Nanobody variants against a Roadblock/LAMTOR2 domain-containing protein

Target, from unclassified Nitrososphaerota (possibly one domain of the protein): MTDDKVTISRVQRHLTCPQVTMVIDKQGSIIECQITESIGKIIDLSELTYIAKLVSLRYDVAQFHAILDGLQMTINIFKHVLTLTTFLNDGKLLIVIVPKNVNLFDLINAGEDVIGIEAFPPNRLAEK

Starting nanobody (VHH): QVQLVESGGGLVQAGGSLRLSCAASGATSSLKVVTWFRQAPGKEREFVAAVFLSSGVATYLPSVKGRFTISRDNAKNTVYLQMSSLKPEDTAVYYCGGLDVKIISLSDSYDYWGQGTQVTVSS

Predicted complex (target, then binder):
């Protein structure tokens, strides 16, 4: 199983909803993309190709890294969907698109599991 | 286990048409998605078109949308790729892939593969 397949399978562990899950390279080309039946009726492949290119251009912004010590993930809330975008190793990006009624923290947890971070860690001072 | 066999390839002049078949056998009731890929010499395998077998909903590579039509005949356990307005750049070995889950993958993440059928489009 390729690293990109493992990445997508980790998202699927957290999300059983209709989804698009894709990995793109630095140039915005789709390396791997999986589309479930229900969301595939809403989003066309030409639209996904466009989204990949636009996301790659936006996330080539070094300013976030220099000012806030590194961007880990972004969430966008649209009229009908939520999206998660996060950085993978070697300059790749993960993009997850789900229906808007999906629990936001389930989406965030999927991203955290994929990149091996704890974006919302427990309050460690309170635990002691 | 599912076995997939492609057929229908051949030599055709530019502007012509071909229909490829992907015949499935074995445990075909588990099969949910069939996808066509192609690979030209010296190039990576490329997604062409996919169909969800239950609904007939299809997805196409933008460069073939409007020229190619993927369809299914569930009674014959066969998926077709009708190719029209063929161009020399469509020359490739065409493969069908299958999945037991209702997910289309744009990469070659498929459980079952056919052996391929050659399509050659002459100018």
């Amino acid at each position: 199983m390729t690293d990109d397949k493992v990445t997508i399978s980790r998202v699927q562990r957290h999300l059983t909803c209709p989804q698009v899950t894709m990995v793109i390279d630095k140039q915005g080309s789709i390396i791997e993309c999986q589309i479930t039946e229900s969301i595939g009726k809403i989003i066309d492949l030409s639209e996904l190709t466009y989204i990949a290119k636009l996301v790659s251009l936006r996330y080539d912004v070094a300013q976030f890294h220099a000012i806030l010590d590194g961007l880990q993930m972004t969430i966008n809330i649209f009229k009908h969907v939520l999206t998660l975008t996060t950085f993978l190793n070697d300059g790749k990006l993960l993009i997850v698109i789900v229906p808007k009624n999906v629990n936001l923290f389930d989406l965030i947890n999927a991203g955290e599991d994929v990149i091996g971070i704890e974006a919302f860690p427990p309050n460690r001072l309170a635990e002691k | 286990q599912v076995q997939l066999v492609e057929s229908g390839g051949g030599l055709v002049q530019a502007g012509g048409s071909l229909r490829l078949s992907c015949a499935a056998s074995g445990a075909t009731s588990s099969l949910k998605v069939v996808t066509w890929f192609r690979q030209a010499p010296g190039k990576e395998r490329e997604f062409v078109a996919a169909v969800f077998l239950s609904s007939g909903v299809a997805t196409y590579l933008p460069s073939v949308k409007g020229r190619f039509t993927i369809s299914r005949d569930n009674a014959k356990n066969t998926v077709y790729l009708q190719m029209s307005s063929l161009k020399p750049e469509d020359t490739a070995v065409y493969y069908c892939g299958g999945l037991d889950v209702k997910i289309i993958s744009l990469s070659d993440s498929y459980d079952y593969w056919g052996q391929g059928t050659q399509v050659t489009v002459s100018s």

The site combines a target strand, Ile31 to Ile35, with nearby helix residues, including Lys5, Glu37, Lys41 and Leu45, and the loop residues Ile30, Thr36 and Asp44. At the start, the binder's CDR3 pairs with the strand backbone, CDR2 gathers around target Glu37, and the framework meets target Asp44, Leu45 and Ser46. Numbering is sequential along each chain and follows no antibody scheme. All structures and binding outcomes here are computational estimates, and none has been measured.

1. The swap p.Asp108Glu ranks far worse than the starting design. Binder Asp108, in CDR3, only grazes target Lys5, yet with glutamate the complex cannot be placed reliably. The charge is the same and the side chain just one methylene longer, so the contacts do not explain a loss this large.

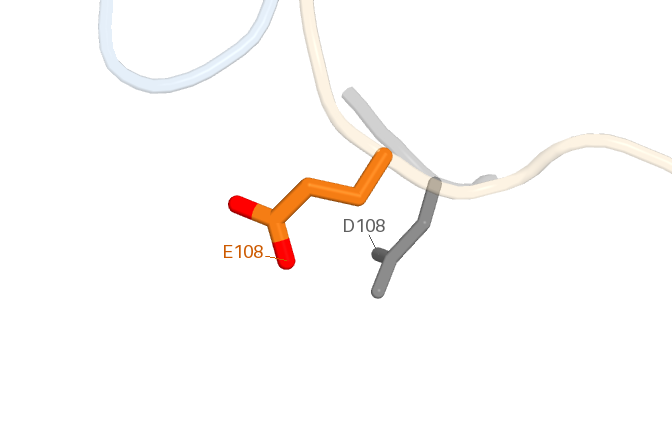
The p.Asp108Glu site, with the old side chain gray and the new orange; target residues, blue in close-ups, are too distant to appear here. In every panel, a dashed line is a polar contact in that particular model; the discussion ignores those that don't recur across predictions.

2. Variant p.Ser107Phe is a far poorer predicted binder than the start. Ser107 in CDR3 rests against target Glu32 and hydrogen-bonds to it, whereas the variant has no dependable pose. Phenylalanine removes the hydroxyl and brings a large nonpolar ring, which probably suits the space beside a carboxylate badly.

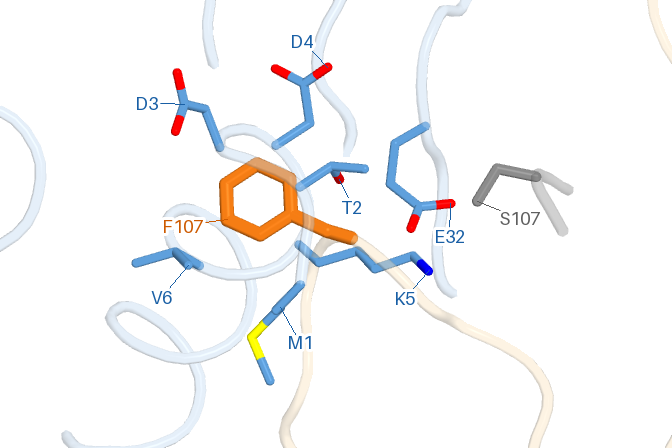
The p.Ser107Phe variant overlaid on the earlier pose, with target Met1 to Val6 and Glu32.

3. With p.Ala58Thr + p.Leu106Gly, the nanobody is predicted to bind far more weakly, leaving the start as the incumbent. Ala58 in CDR2 has no steady contact. Leu106 in CDR3 lies against target Ile30, Cys33 and Leu45 and pairs with the Cys33 backbone. The variant's placement is uncertain. Glycine plausibly sacrifices hydrophobic contact and loosens the paired backbone, though neither swap is tested alone.

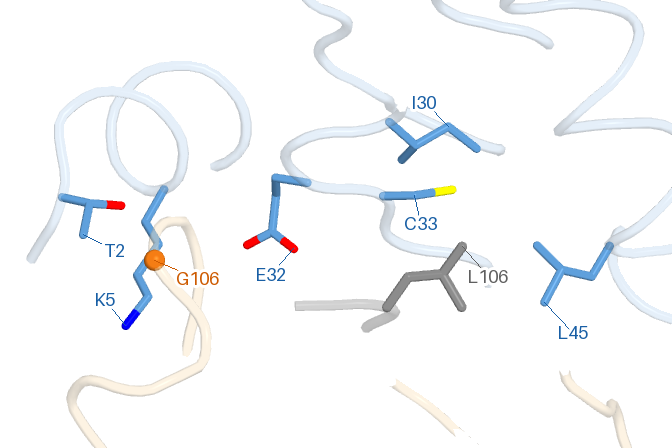
The p.Leu106Gly swap on the earlier pose, with target residues including Ile30, Cys33 and Leu45.

4. Variant p.Lys102Asn ranks better and becomes the incumbent. This CDR3 position trades a salt bridge with target Glu37 for a hydrogen bond, while binder Ser109 loses its hydrogen bond to target Glu32. These contacts alone do not explain the gain. One possibility is that a short, neutral amide costs less to immobilize and desolvate than lysine.

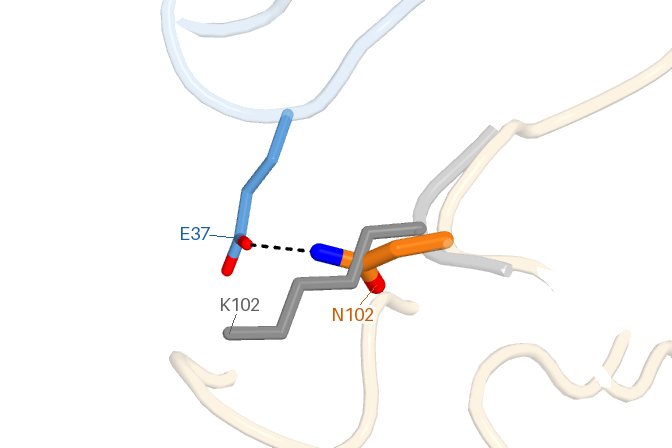
The p.Lys102Asn swap beside target Glu37.

5. The pair p.Val57Ala + p.Asn102Glu gives a poorer predicted binder than the incumbent. In CDR2, Val57 touches target Lys41, whereas alanine touches target Glu37. Binder Glu102 replaces the hydrogen bond to Glu37 with a nearby negative charge, and binder Ser54 also loses its bond to that residue. Repulsion is a likely contributor, although the smaller side chain at 57 may share the cost.

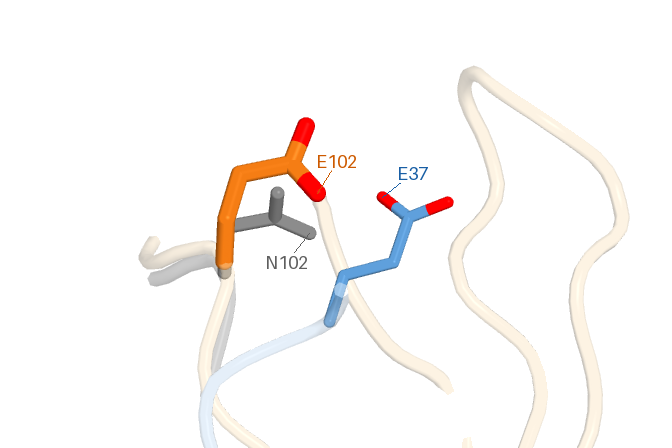
The p.Asn102Glu swap with target Glu37.

6. Variant p.Val57Glu + p.Ser105Gly ranks worse. Binder Glu57 gives up valine's contact with target Lys41 and hydrogen-bonds to the target Ser38 backbone, but sits against the like-charged Glu37. In CDR3, Gly105 loses serine's hydrogen bond to target Glu32 and only brushes Cys33 and Gln34. Binder Pro62 and Leu106 both leave target Leu45, with Leu106 gaining target Ile35. Repulsion, the missing hydroxyl and the shifted packing could each contribute.

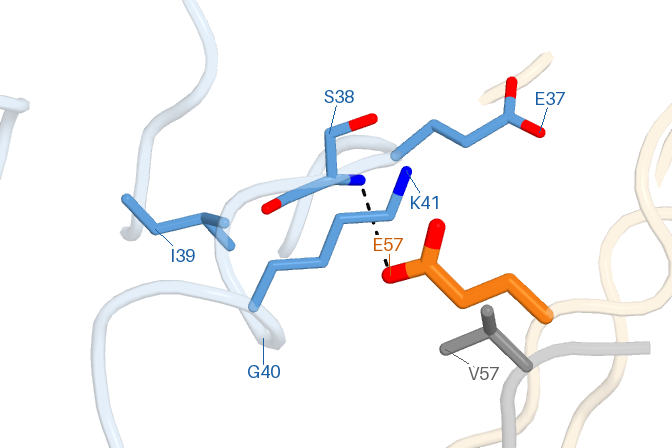
The p.Val57Glu swap with target Glu37 to Lys41.

7. The combination p.Ser55Thr + p.Ile103Ser is predicted to bind far more weakly. In the incumbent, CDR2 Ser55 hydrogen-bonds to target Glu37 through both backbone and side chain, and CDR3 Ile103 leans on target Gln34. No reliable arrangement emerges for the variant. Threonine's extra methyl may crowd the bonds to Glu37, or serine at 103 may cover too little of the strand.

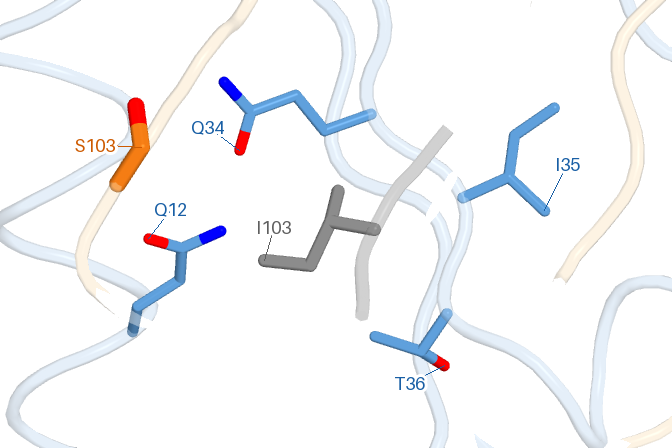
The p.Ile103Ser swap on the earlier pose, with target Gln12 and Gln34 to Thr36.

8. Variant p.Phe52His + p.Ser109His is a poorer predicted binder. Phe52 in CDR2 spans target Thr36 and Glu37, while the smaller, more polar histidine keeps only Glu37. In CDR3, His109 still touches target Lys5 but lacks serine's hydrogen bond to it. Each swap removes an interaction, and either loss could account for the result.

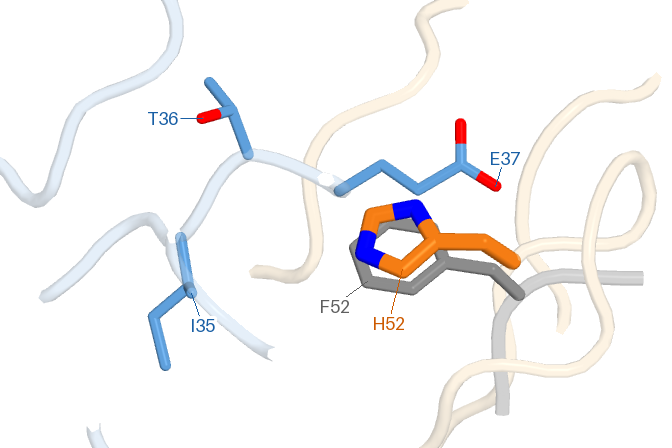
The p.Phe52His swap with target Ile35, Thr36 and Glu37.

9. With p.Val101Arg + p.Leu106Ile, the nanobody is predicted to bind more tightly, and both CDR3 swaps join Asn102 in the incumbent. Val101 has no steady contact, and arginine only skims target Gln34. Binder Ile106 keeps the backbone bond to target Cys33 and the packing against Cys33 and Leu45, and adds Ile30 and Glu32 relative to the previous incumbent. Its β-branched shape may suit strand pairing, but the gain cannot be assigned to one swap.

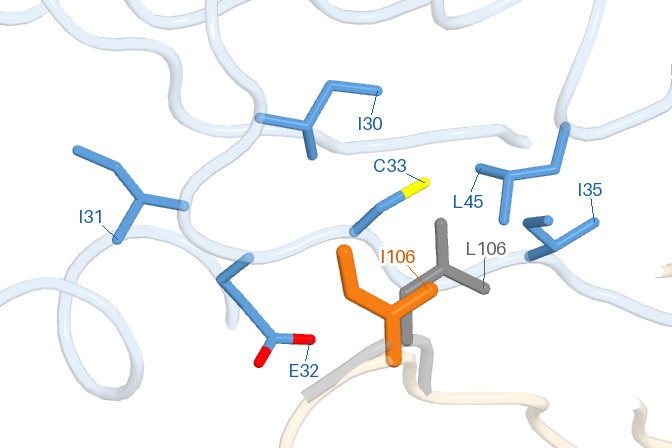
The p.Leu106Ile swap with target Ile30 to Cys33, Ile35 and Leu45.

10. Variant p.Asp100Arg + p.Ser109Asp ranks far worse than the new incumbent. In CDR3, Asp100 has no lasting target contact, and Ser109 hydrogen-bonds to target Lys5. The variant's pose is too uncertain to read. Reversing the charge at 100 might disturb the loop's own shape, but this pair does not separate the two effects.

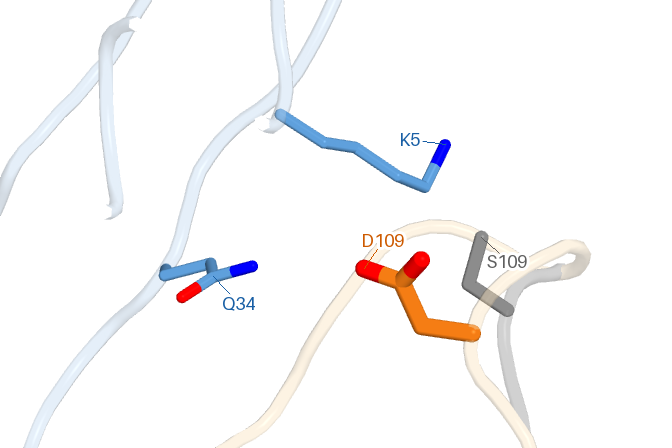
The p.Ser109Asp swap on the earlier pose, with target Lys5 and Gln34.

11. The swaps p.Ile103Lys + p.Ile104Leu make a far poorer predicted binder. Binder Ile103 normally covers target Gln34, and binder Ile104 pairs backbone to backbone with target Ile35. The variant finds no trustworthy fit. A backbone bond needs no particular side chain, but losing adjacent β-branched residues may make this stretch less inclined to stay extended.

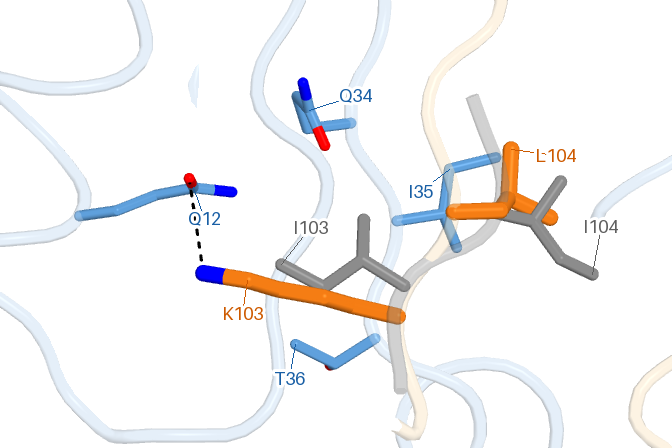
The p.Ile103Lys + p.Ile104Leu swaps with target Gln12 and Gln34 to Thr36.

12. Variant p.Arg101Val + p.Asn102Asp is predicted to bind far more weakly. Restoring binder Val101 removes a faint contact with target Gln34. Binder Asp102 resembles asparagine in shape, but presents a negative charge to target Glu37 in place of a hydrogen bond donor. The backbone bond from binder Ser55 to Glu37 also disappears. As in variant 5, repulsion is a reasonable reading, though a second swap again accompanies it.

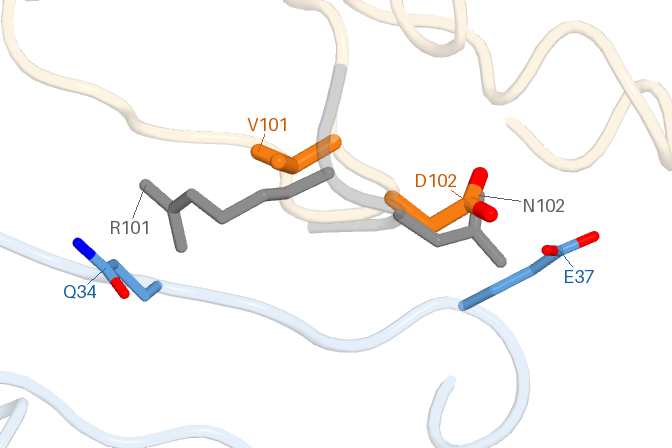
The p.Arg101Val + p.Asn102Asp swaps with target Gln34 and Glu37.

13. The pair p.Phe52Arg + p.Asn102Arg ranks far worse. It replaces the binder's ring over target Thr36 and Glu37, along with the amide bonded to Glu37, and leaves the binding mode unresolved. Arginine complements glutamate in charge, but two long cations may crowd this spot or repel each other.

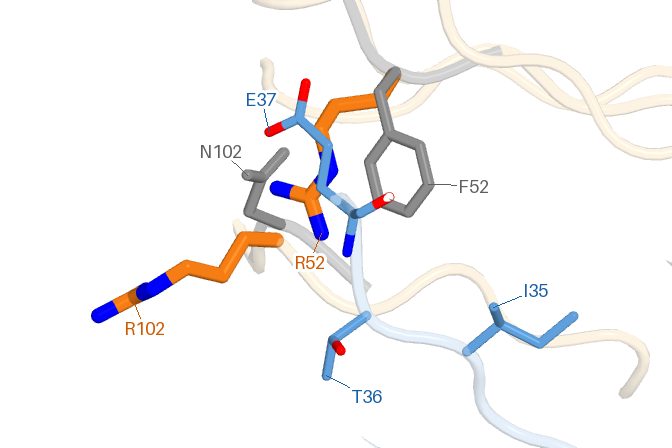
The p.Phe52Arg + p.Asn102Arg variant overlaid on the earlier pose, with target Ile35 to Glu37.

14. Variant p.Ser105Thr + p.Ser107Asp is a much poorer predicted binder. Both binder serines hydrogen-bond to target Glu32 in the incumbent, and Ser105 also contacts target Gln34. The variant cannot be positioned with confidence. Aspartate would put an acid beside Glu32, and threonine would add bulk against the strand, so either could be responsible.

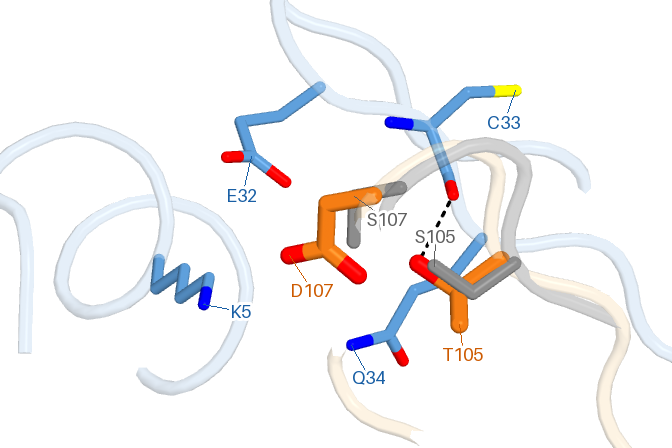
The p.Ser105Thr + p.Ser107Asp variant on the earlier pose, with target Lys5 and Glu32 to Gln34.

15. With p.Arg101Leu + p.Asn102Tyr, the design ranks worse. Binder Leu101 lacks arginine's light touch on target Gln34. Binder Tyr102 loses the hydrogen bond to target Glu37 and merely grazes Ile35 to Glu37, while binder Ser55 stops packing against Glu37. The larger ring apparently offers little in return for the amide's bond.

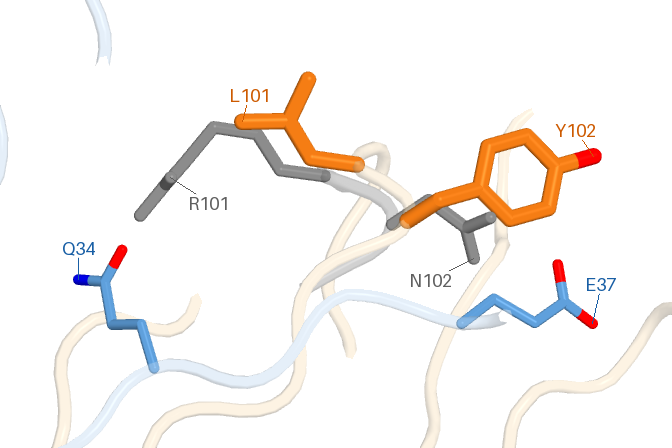
The p.Arg101Leu + p.Asn102Tyr swaps with target Gln34 and Glu37.

16. Variant p.Ser109Asp + p.Tyr110Lys is a better predicted binder and takes over as the incumbent. Binder Asp109 packs against target Lys5 and forms a salt bridge where serine made a hydrogen bond. Position 110 has no steady target contact before or after. Binder Ile103 gains target Thr36, while binder Ile106 loses target Ile30 and binder Ser107 loses its bond to target Glu32. The salt bridge is a plausible source of the gain, but variant 10 also carries Asp109, so the accompanying swap evidently matters.

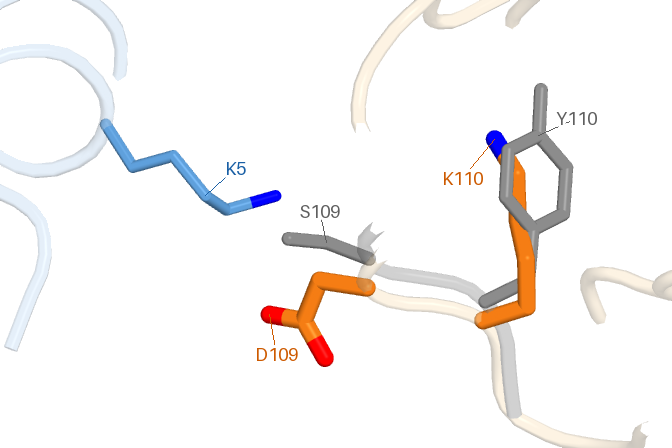
The p.Ser109Asp + p.Tyr110Lys swaps with target Lys5.

17. On its own, p.Val57Ala is predicted to bind more weakly than the incumbent and is not kept. Binder Val57 sits against target Gly40 and Lys41, whereas alanine holds no steady contact. Valine's extra reach toward this helix probably helps, which suggests that the same swap also cost something in variant 5.

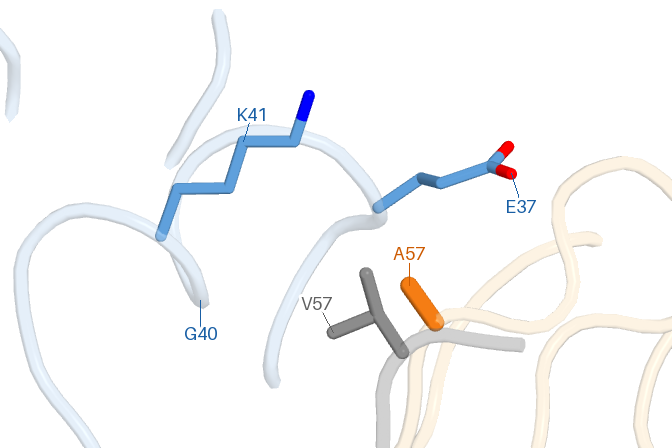
The p.Val57Ala swap with target Glu37, Gly40 and Lys41.

The best design is variant 16, carrying p.Val101Arg + p.Lys102Asn + p.Leu106Ile + p.Ser109Asp + p.Tyr110Lys. It ranks far better than the start, and its interface is predicted with confidence.

Final nanobody: QVQLVESGGGLVQAGGSLRLSCAASGATSSLKVVTWFRQAPGKEREFVAAVFLSSGVATYLPSVKGRFTISRDNAKNTVYLQMSSLKPEDTAVYYCGGLDRNIISISDDKDYWGQGTQVTVSS

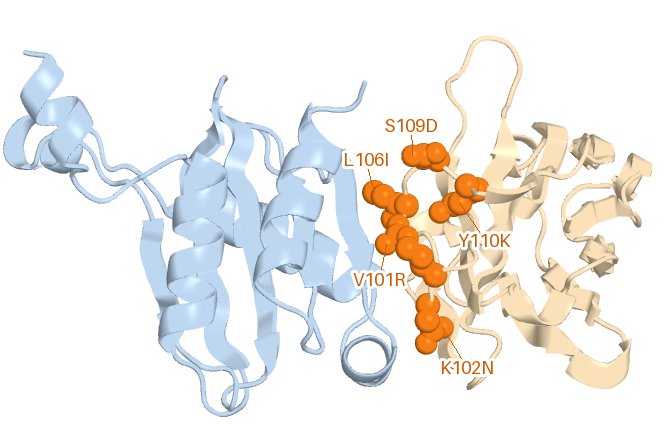
The whole final complex, with the target pale blue, the binder pale orange and side chains that differ from the start as orange spheres.

For this target, the predictions favor a CDR3 that pairs with the strand, joining the backbones of binder Ile104 and Ile106 to target Ile35 and Cys33. Branched hydrophobic side chains suit this stretch, with binder Ile103 covering target Gln34 to Thr36 and binder Ile106 reaching target Leu45. Small serines remain at 105 and 107. Binder Asp109 facing target Lys5 is favored together with Lys110, just as Ile106 is favored together with Arg101.

Around target Glu37, the preferred partners are compact, neutral hydrogen bond donors: binder Asn102, Ser54 and Ser55, flanked by the nonpolar Phe52 and Val57. Framework Phe47, Thr59 and Pro62 meet target Leu45, and binder Lys65 forms a salt bridge with target Asp44, though no variant tests these positions.

The predictions argue against acids near target Glu37 or Glu32, bulky side chains at binder 102 or 107, trimming the hydrophobic residues at 57, 103 or 106, and lengthening binder Asp108 to glutamate. Much of this rests on paired swaps, so the clearest evidence for individual positions is at 57, 102, 107 and 108.